The target was an antibiotic biosynthesis monooxygenase from Pseudomonadota.

Target sequence: MPGNTSKSQRIYRVDRFAVPISVRAEFLDRVRQTHEVLRTQPGFLQDMLLEQAAGNEHHIVTIVEWEDAAALAPAKVNVQAMQRKMNFDPQEFLAQNGIKAEIGNYLSI

Starting minibinder: QNSEERTVSIKELFRLAKKAAKEKGLSVSDSTILKNVKLFAKYGYQFNQGGKDAIPNELTFDSDEEIRKFIRKALRQAKRQ

Computed backbone of the complex, before any changes:
């Protein structure tokens, strides 16, 4: 437990993407690579990858459940380290491929 | 405050990007440059902070080199427009 004596609040990282079908396979490969790192991180609880097929642009939602907010910063560092080793910039990848994204952290209610 | 961190406004990032584009002789409009500075500012903030839908007024970078990388990235995308 963190040094907090009260129950820590679960954090859900929810990413919503509108992905052109022409880049869907590469996008999913990149998401899977990231989630492989996340699954090894302290505080990781579970993940889900969801898809709504919608013509030429699929909507993909990724959800990662974390024990609490303290888990987020170390996980980010390790994902960024993996991305640097692979010479991959996720922000540029989204922009270059016309992938729209909405990214946020949510508390459980 | 950390001696290595730099907090930079969107206005200043735009100014730096315009300056760099002019120095490189790039044929990109100011509006296209600003569009891409705002895009990467939004993603930079969202990826690092989570839970924000708005473009921040300022970004914090770990170094001047990270600012230069941001500017180059924004200009690379602007050139594709």
């Amino acid at each position: 437990m963190p040094g907090n004596t009260s129950k820590s609040q679960r954090i859900y990282r929810v990413d919503r993407f509108a992905v052109p079908i022409s880049v869907r396979a590469e996008f999913l490969d990149r998401v899977r690579q990231t989630h492989e790192v996340l699954r090894t991180q302290p505080g990781f609880l579970q993940d889900m990858l969801l898809e709504q097929a919608a013509g030429n642009e699929h909507h993909i939602v990724t959800i990662v459940e974390w024990e609490d907010a303290a888990a987020l910063a170390p996980a980010k560092v390790n994902v960024q380290a993996m991305q640097r080793k692979m010479n991959f910039d996720p922000q540029e990848f989204l922009a270059q491929n016309g992938i729209k994204a909405e990214i946020g952290n949510y508390l459980s209610i | 405050q950390n001696s290595e961190e730099r907090t930079v406004s969107i206005k200043e990032l735009f100014r730096l990007a315009k300056k760099a584009a002019k120095e490189k002789g790039l044929s990109v409009s100011d509006s296209t440059i600003l569009k891409n500075v705002k895009l990467f500012a939004k993603y930079g903030y969202q990826f690092n902070q989570g839970g924000k839908d708005a473009i921040p007024n300022e970004l914090t970078f770990d170094s001047d080199e990270e600012i230069r990388k941001f500017i180059r990235k924004a200009l690379r995308q602007a050139k594709r427009q």

Every structure and change in binding described here was predicted by computation, not measured.

## Gln77 to glutamate

Mutating the binder's glutamine 77 to glutamate, in helix 3, yielded a variant predicted to grip the target far less firmly than the starting design, our first incumbent. Gln77 had rested against target Ala95 and hydrogen-bonded to its backbone. The variant could not be placed reliably, perhaps because glutamate brought negative charge near target Glu92.

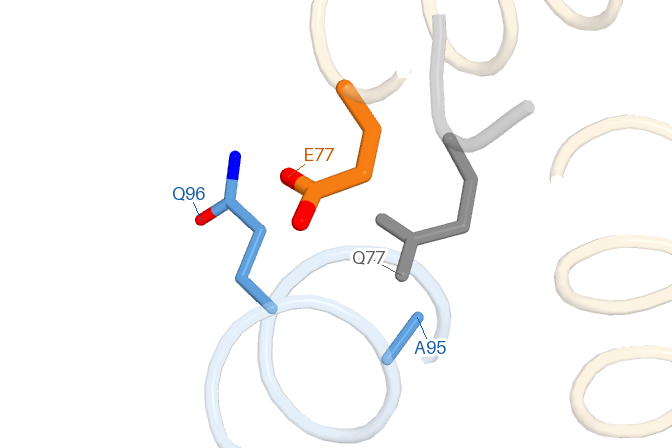
Glutamine 77 to glutamate near target Ala95 and Gln96, with the old side chain gray, the new one orange and target residues blue. The close-ups each come from a single predicted structure, whose polar contacts are dashed; the discussion ignores those that don't recur across predictions.

## Phe40 to tryptophan

With phenylalanine 40 changed to tryptophan in helix 2, predicted affinity fell sharply. Phe40 had lain against Gln91, Glu92 and Ala95 on a target helix. No dependable binding mode remained, suggesting too little room for the larger ring.

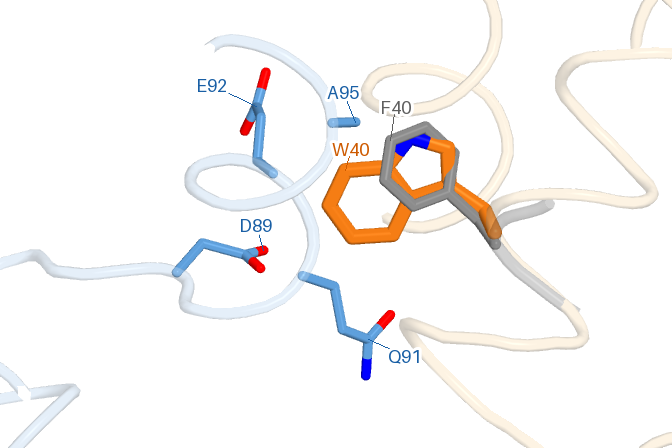
Phenylalanine 40 to tryptophan, overlaid on the earlier pose, with target Asp89, Gln91, Glu92 and Ala95.

## Lys73 to histidine

For the lysine 73 to histidine variant, in helix 3, computed affinity dropped far below the incumbent's. Lys73 had formed a salt bridge with target Asp89, hydrogen-bonded to Gln91 and leaned on Glu92. Histidine, shorter and mostly neutral, probably could not serve this acidic patch, and the complex became uncertain.

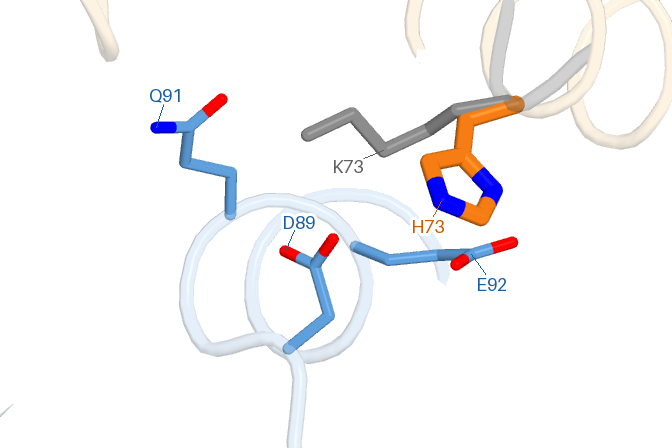
Lysine 73 to histidine, overlaid on the earlier pose, with target Asp89, Gln91 and Glu92.

## Leu39 to tyrosine

Leucine 39 to tyrosine, in helix 2, gave a binder expected to hold the target much less firmly. Leu39 had only grazed target Ala95, yet the variant found no convincing placement. So light a contact hardly explained the loss, though a bulky ring may have fitted poorly.

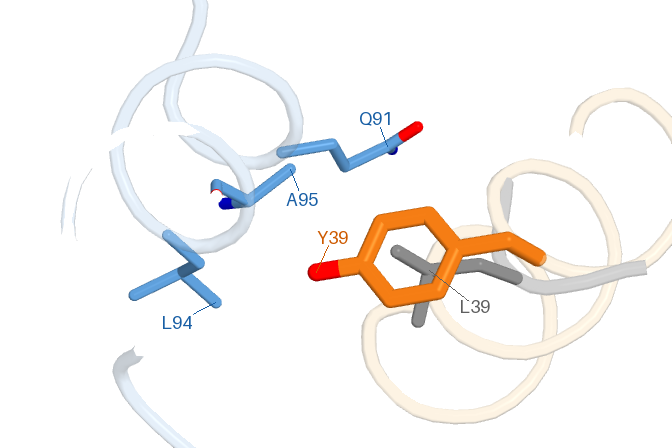
Leucine 39 to tyrosine near target Gln91, Leu94 and Ala95.

## Gly44 to tryptophan

With glycine 44 mutated to tryptophan in helix 2, predicted affinity rose, and this variant became the incumbent. Both residues merely brushed target Gln91. Elsewhere, binder Gln46 gained a hydrogen bond to the backbone of target Ala101, and binder Asn48 one to target Lys76. The benefit may have been indirect, since replacing a flexible glycine can steady a helix.

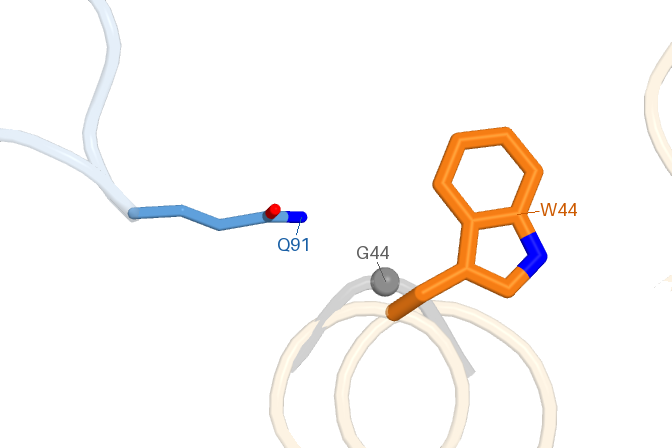
Glycine 44 to tryptophan beside target Gln91.

## Lys73 to alanine

For the lysine 73 to alanine variant, modelled affinity fell far short of the incumbent's. A methyl group could offer neither the salt bridge to target Asp89 nor the hydrogen bond to Gln91, which likely explained why no credible complex emerged.

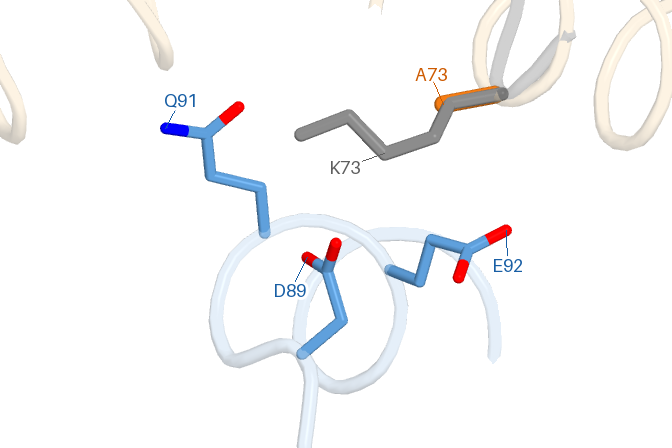
Lysine 73 to alanine, overlaid on the earlier pose, with target Asp89, Gln91 and Glu92.

## Mutations at 43, 51 and 73

Combining tyrosine 43 to leucine, glycine 51 to asparagine and lysine 73 to leucine yielded a far weaker predicted grip, with no trustworthy placement. Tyr43, in helix 2, had covered target Gln91, Leu94 and Ala95, while Gly51, in a loop, had made a backbone-to-backbone hydrogen bond with target Ile103. Losing Lys73's charge might have sufficed, but this variant could not apportion blame.

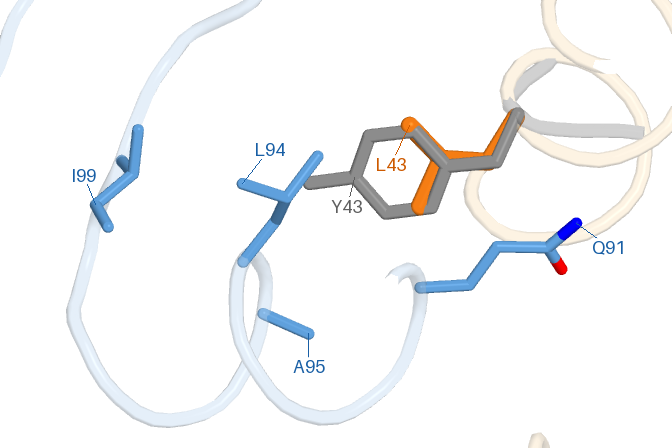
Tyrosine 43 to leucine, overlaid on the earlier pose, with target Gln91, Leu94, Ala95 and Ile99.

## Gln49 to serine

With glutamine 49 changed to serine in the loop, predicted affinity held about steady. Gln49 had made no lasting contact. Serine skimmed target Asn105, and binder Gly50 gained a backbone-to-backbone hydrogen bond with that residue, but without evident benefit, so the incumbent stayed.

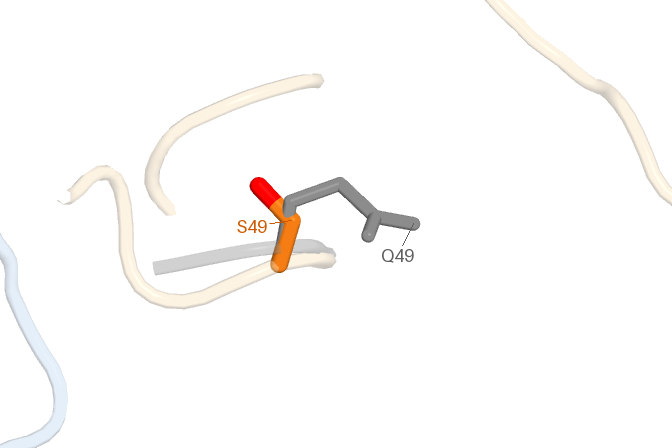
Glutamine 49 to serine, with no target residue close enough to draw.

## Gln46 to methionine

For the glutamine 46 to methionine variant, in helix 2, computed affinity stayed roughly level. Gln46 had hydrogen-bonded to the backbone of target Ala101 and touched Ile103. Methionine simply lay against Ala101, apparently an even trade of polar for nonpolar contact, and was not kept.

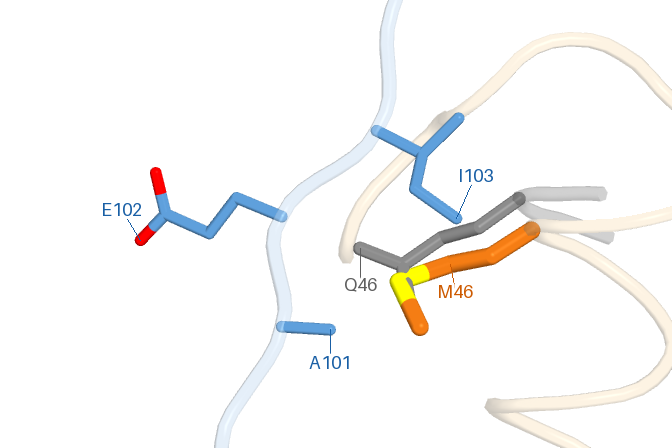
Glutamine 46 to methionine beside target Ala101, Glu102 and Ile103.

## Arg76 to lysine

The binder's arginine 76 to lysine, in helix 3, yielded a variant predicted to grip about as firmly as the incumbent. Both residues formed a salt bridge with target Glu92, suggesting that either positive group would do. Arginine was retained.

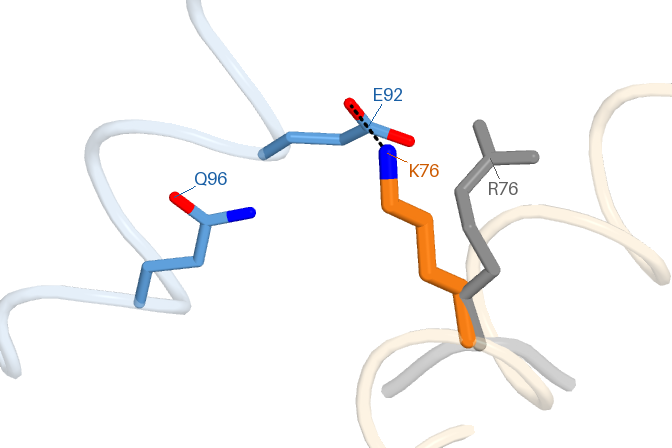
Arginine 76 to lysine near target Glu92 and Gln96.

## Gln77 to leucine

With glutamine 77 mutated to leucine, expected affinity fell steeply. The incumbent's Gln77 had sat against target Ala95, whereas the variant could not be positioned with confidence. Taken with the glutamate result, this hinted that the site preferred a neutral, polar side chain.

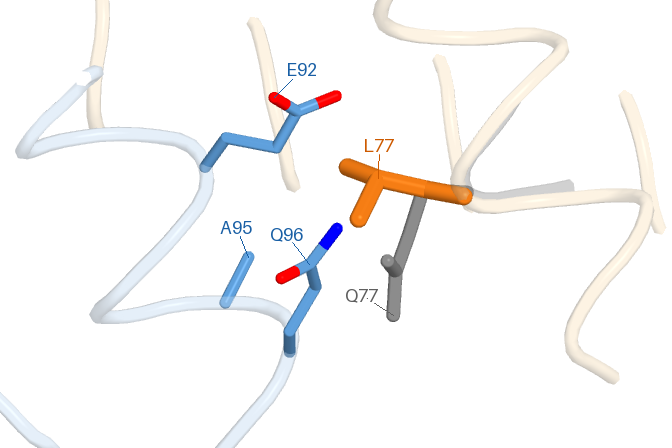
Glutamine 77 to leucine near target Glu92, Ala95 and Gln96.

## Tyr43 to histidine

For the tyrosine 43 to histidine variant, predicted affinity was far below the incumbent's, and the binding mode was unresolved. The more polar imidazole was plausibly a poor cover for the largely nonpolar surface Tyr43 had met at target Gln91, Leu94 and Ala95.

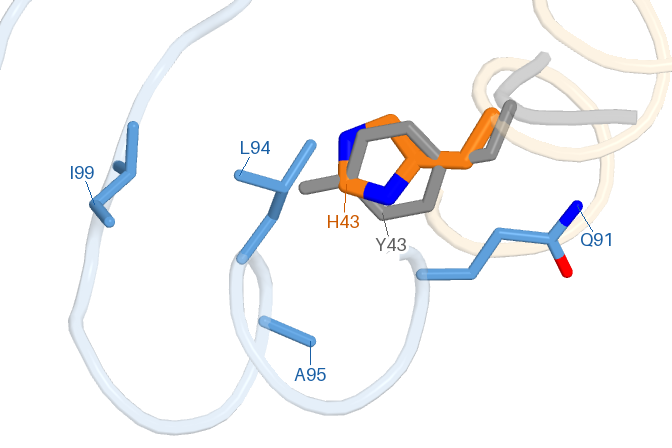
Tyrosine 43 to histidine near target Gln91, Leu94, Ala95 and Ile99.

## Mutations at 40, 49 and 73

Phenylalanine 40 to histidine, glutamine 49 to histidine and lysine 73 to tyrosine together gave a much looser modelled grip and no reliable complex. Gln49 had lacked a steady partner, but Phe40 and Lys73 had both engaged target Gln91 and Glu92. Losing either the nonpolar ring or the charge could have been responsible.

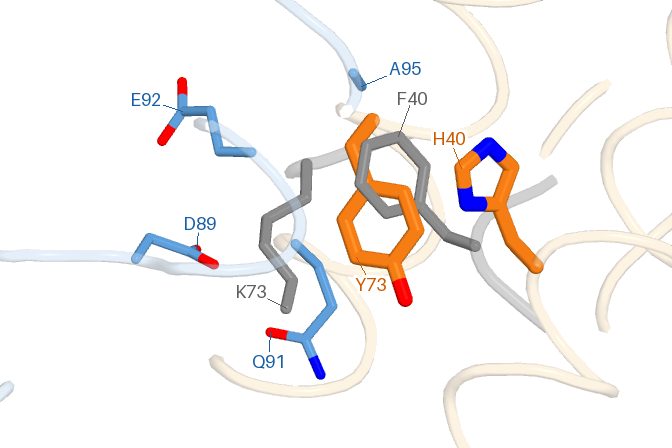
Lysine 73 to tyrosine and phenylalanine 40 to histidine, with target Asp89, Gln91, Glu92 and Ala95.

## Phe47 to isoleucine

With phenylalanine 47 changed to isoleucine in helix 2, predicted affinity fell. The ring had spanned target Pro90, Gln91, Leu94 and Ile103, but isoleucine reached only Gln91, and binder Gln46 lost its bond to target Ala101. The shorter, branched side chain seemingly left this hydrophobic patch underfilled.

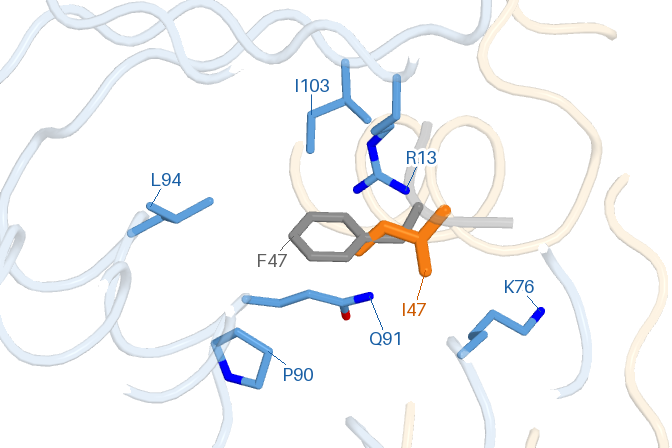
Phenylalanine 47 to isoleucine among target Arg13, Lys76, Pro90, Gln91, Leu94 and Ile103.

## Lys73 to tyrosine

For lysine 73 to tyrosine alone, computed affinity dropped far below the incumbent's, again without a credible placement. Tyrosine can donate a hydrogen bond but cannot form a salt bridge with target Asp89. Like histidine and alanine, it pointed to a need for a long, positive side chain.

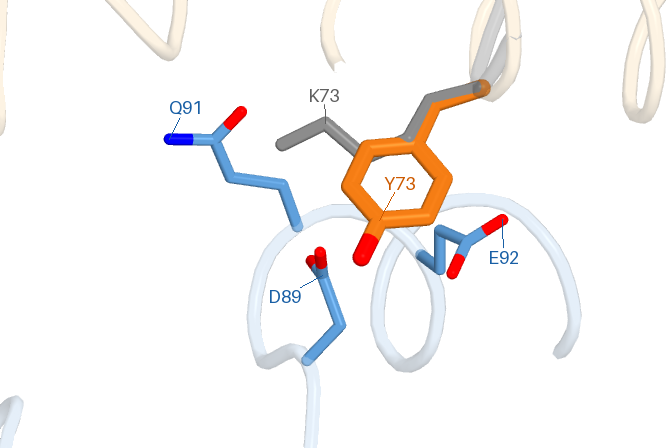
Lysine 73 to tyrosine, overlaid on the earlier pose, with target Asp89, Gln91 and Glu92.

## Tyr43 to leucine

Tyrosine 43 to leucine alone yielded a binder predicted to grip more firmly, and it became the incumbent. Leucine kept the contact with target Gln91 but gave up Leu94 and Ala95, so the contacts did not explain the gain. A compact, nonpolar, helix-friendly residue may simply have seated better. Its benefit had apparently been masked in the earlier triple variant.

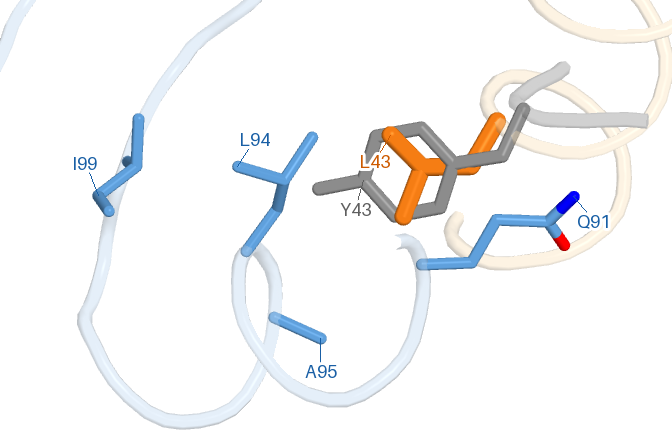
Tyrosine 43 to leucine near target Gln91, Leu94, Ala95 and Ile99.

## Leu39 to phenylalanine

With leucine 39 mutated to phenylalanine, modelled affinity fell. Both side chains rested on target Ala95, but binder Gln46 lost its hydrogen bond to target Ala101. As with tyrosine here, aromatic bulk may have nudged helix 2 out of position.

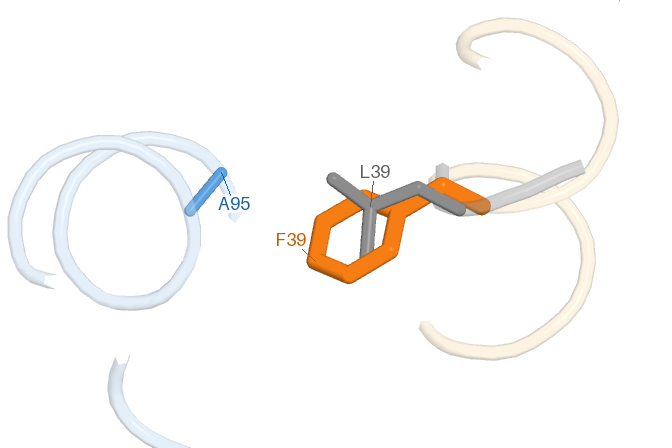
Leucine 39 to phenylalanine beside target Ala95.

## Mutations at 45, 53 and 77

For the variant combining tyrosine 45 to alanine, aspartate 53 to asparagine and glutamine 77 to asparagine, predicted affinity rose, making it the incumbent. Position 45, in helix 2, had no steady target contact before or after. In the loop, where Asp53 had found no lasting partner, Asn53 nestled against target Glu102 and Ile103 and hydrogen-bonded to the Ile103 backbone. Removing negative charge near Glu102 may have helped, though no mutation was tested alone.

Asn77 stayed against target Ala95 without glutamine's hydrogen bond. Binder Gln46 and Phe47 also lost touch with target Ile103, and Lys73 lost its bond to target Gln91.

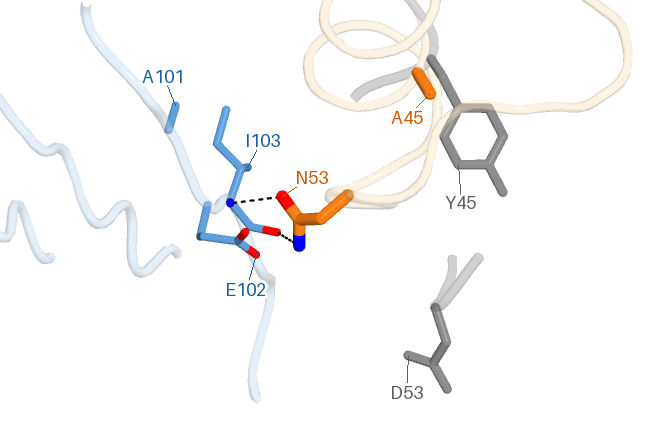
Aspartate 53 to asparagine and tyrosine 45 to alanine, the old binder overlaid on the new pose, with target Ala101, Glu102 and Ile103.

## Gln46 to tyrosine

Glutamine 46 to tyrosine yielded a binder predicted to grip less firmly than the incumbent. Tyrosine hydrogen-bonded to target Asp15 and lay along Ala101, Glu102 and Ile103, while binder Leu43 reached target Ala95 and Lys73 regained its bond to Gln91. However, the bond to the Ala101 backbone disappeared, as did one from binder Phe47's backbone to target Lys76. Since methionine had been tolerated, the ring's bulk seemed a likelier cause than losing the amide.

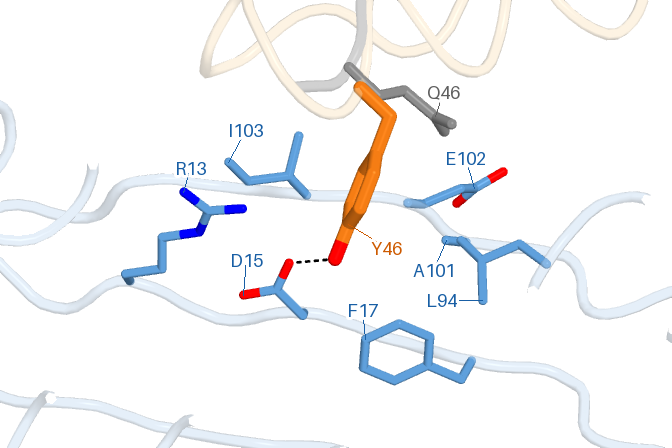
Glutamine 46 to tyrosine among target Arg13, Asp15, Phe17, Leu94, Ala101, Glu102 and Ile103.

## What the target wants

The best design carried Leu43, Trp44, Ala45, Asn53 and Asn77. It had a confidently modelled interface and was predicted to bind far better than the start.

Final minibinder: QNSEERTVSIKELFRLAKKAAKEKGLSVSDSTILKNVKLFAKLWAQFNQGGKNAIPNELTFDSDEEIRKFIRKALRNAKRQ

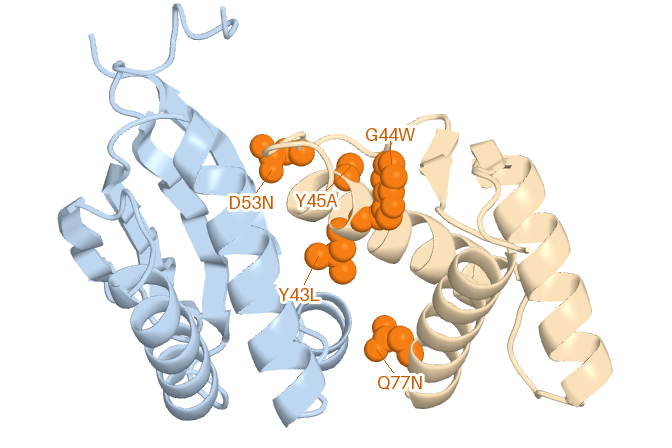
The final complex, with the target pale blue, the binder pale orange and side chains that differ from the start as orange spheres.

The predictions favored a well-fitted nonpolar face on the binder's helix 2, with Leu39, Phe40, Leu43 and Phe47 covering the target helix from Pro90 to Ala95, and tryptophan over glycine at 44. On helix 3, they favored lysine at 73 for target Asp89, either arginine or lysine at 76 for target Glu92, and a neutral amide at 77 against target Ala95, with Arg80, never varied, resting on target Gln96. Along the target strand, binder position 46 accepted glutamine or methionine, and Asn53 met the Ile103 backbone, though its own contribution remained unproven.

The predictions argued against replacing Lys73, and against aromatics at 39, tryptophan at 40, histidine at 43, tyrosine at 46, isoleucine at 47, and glutamate or leucine at 77. Fit and charge appeared to matter more than added contact.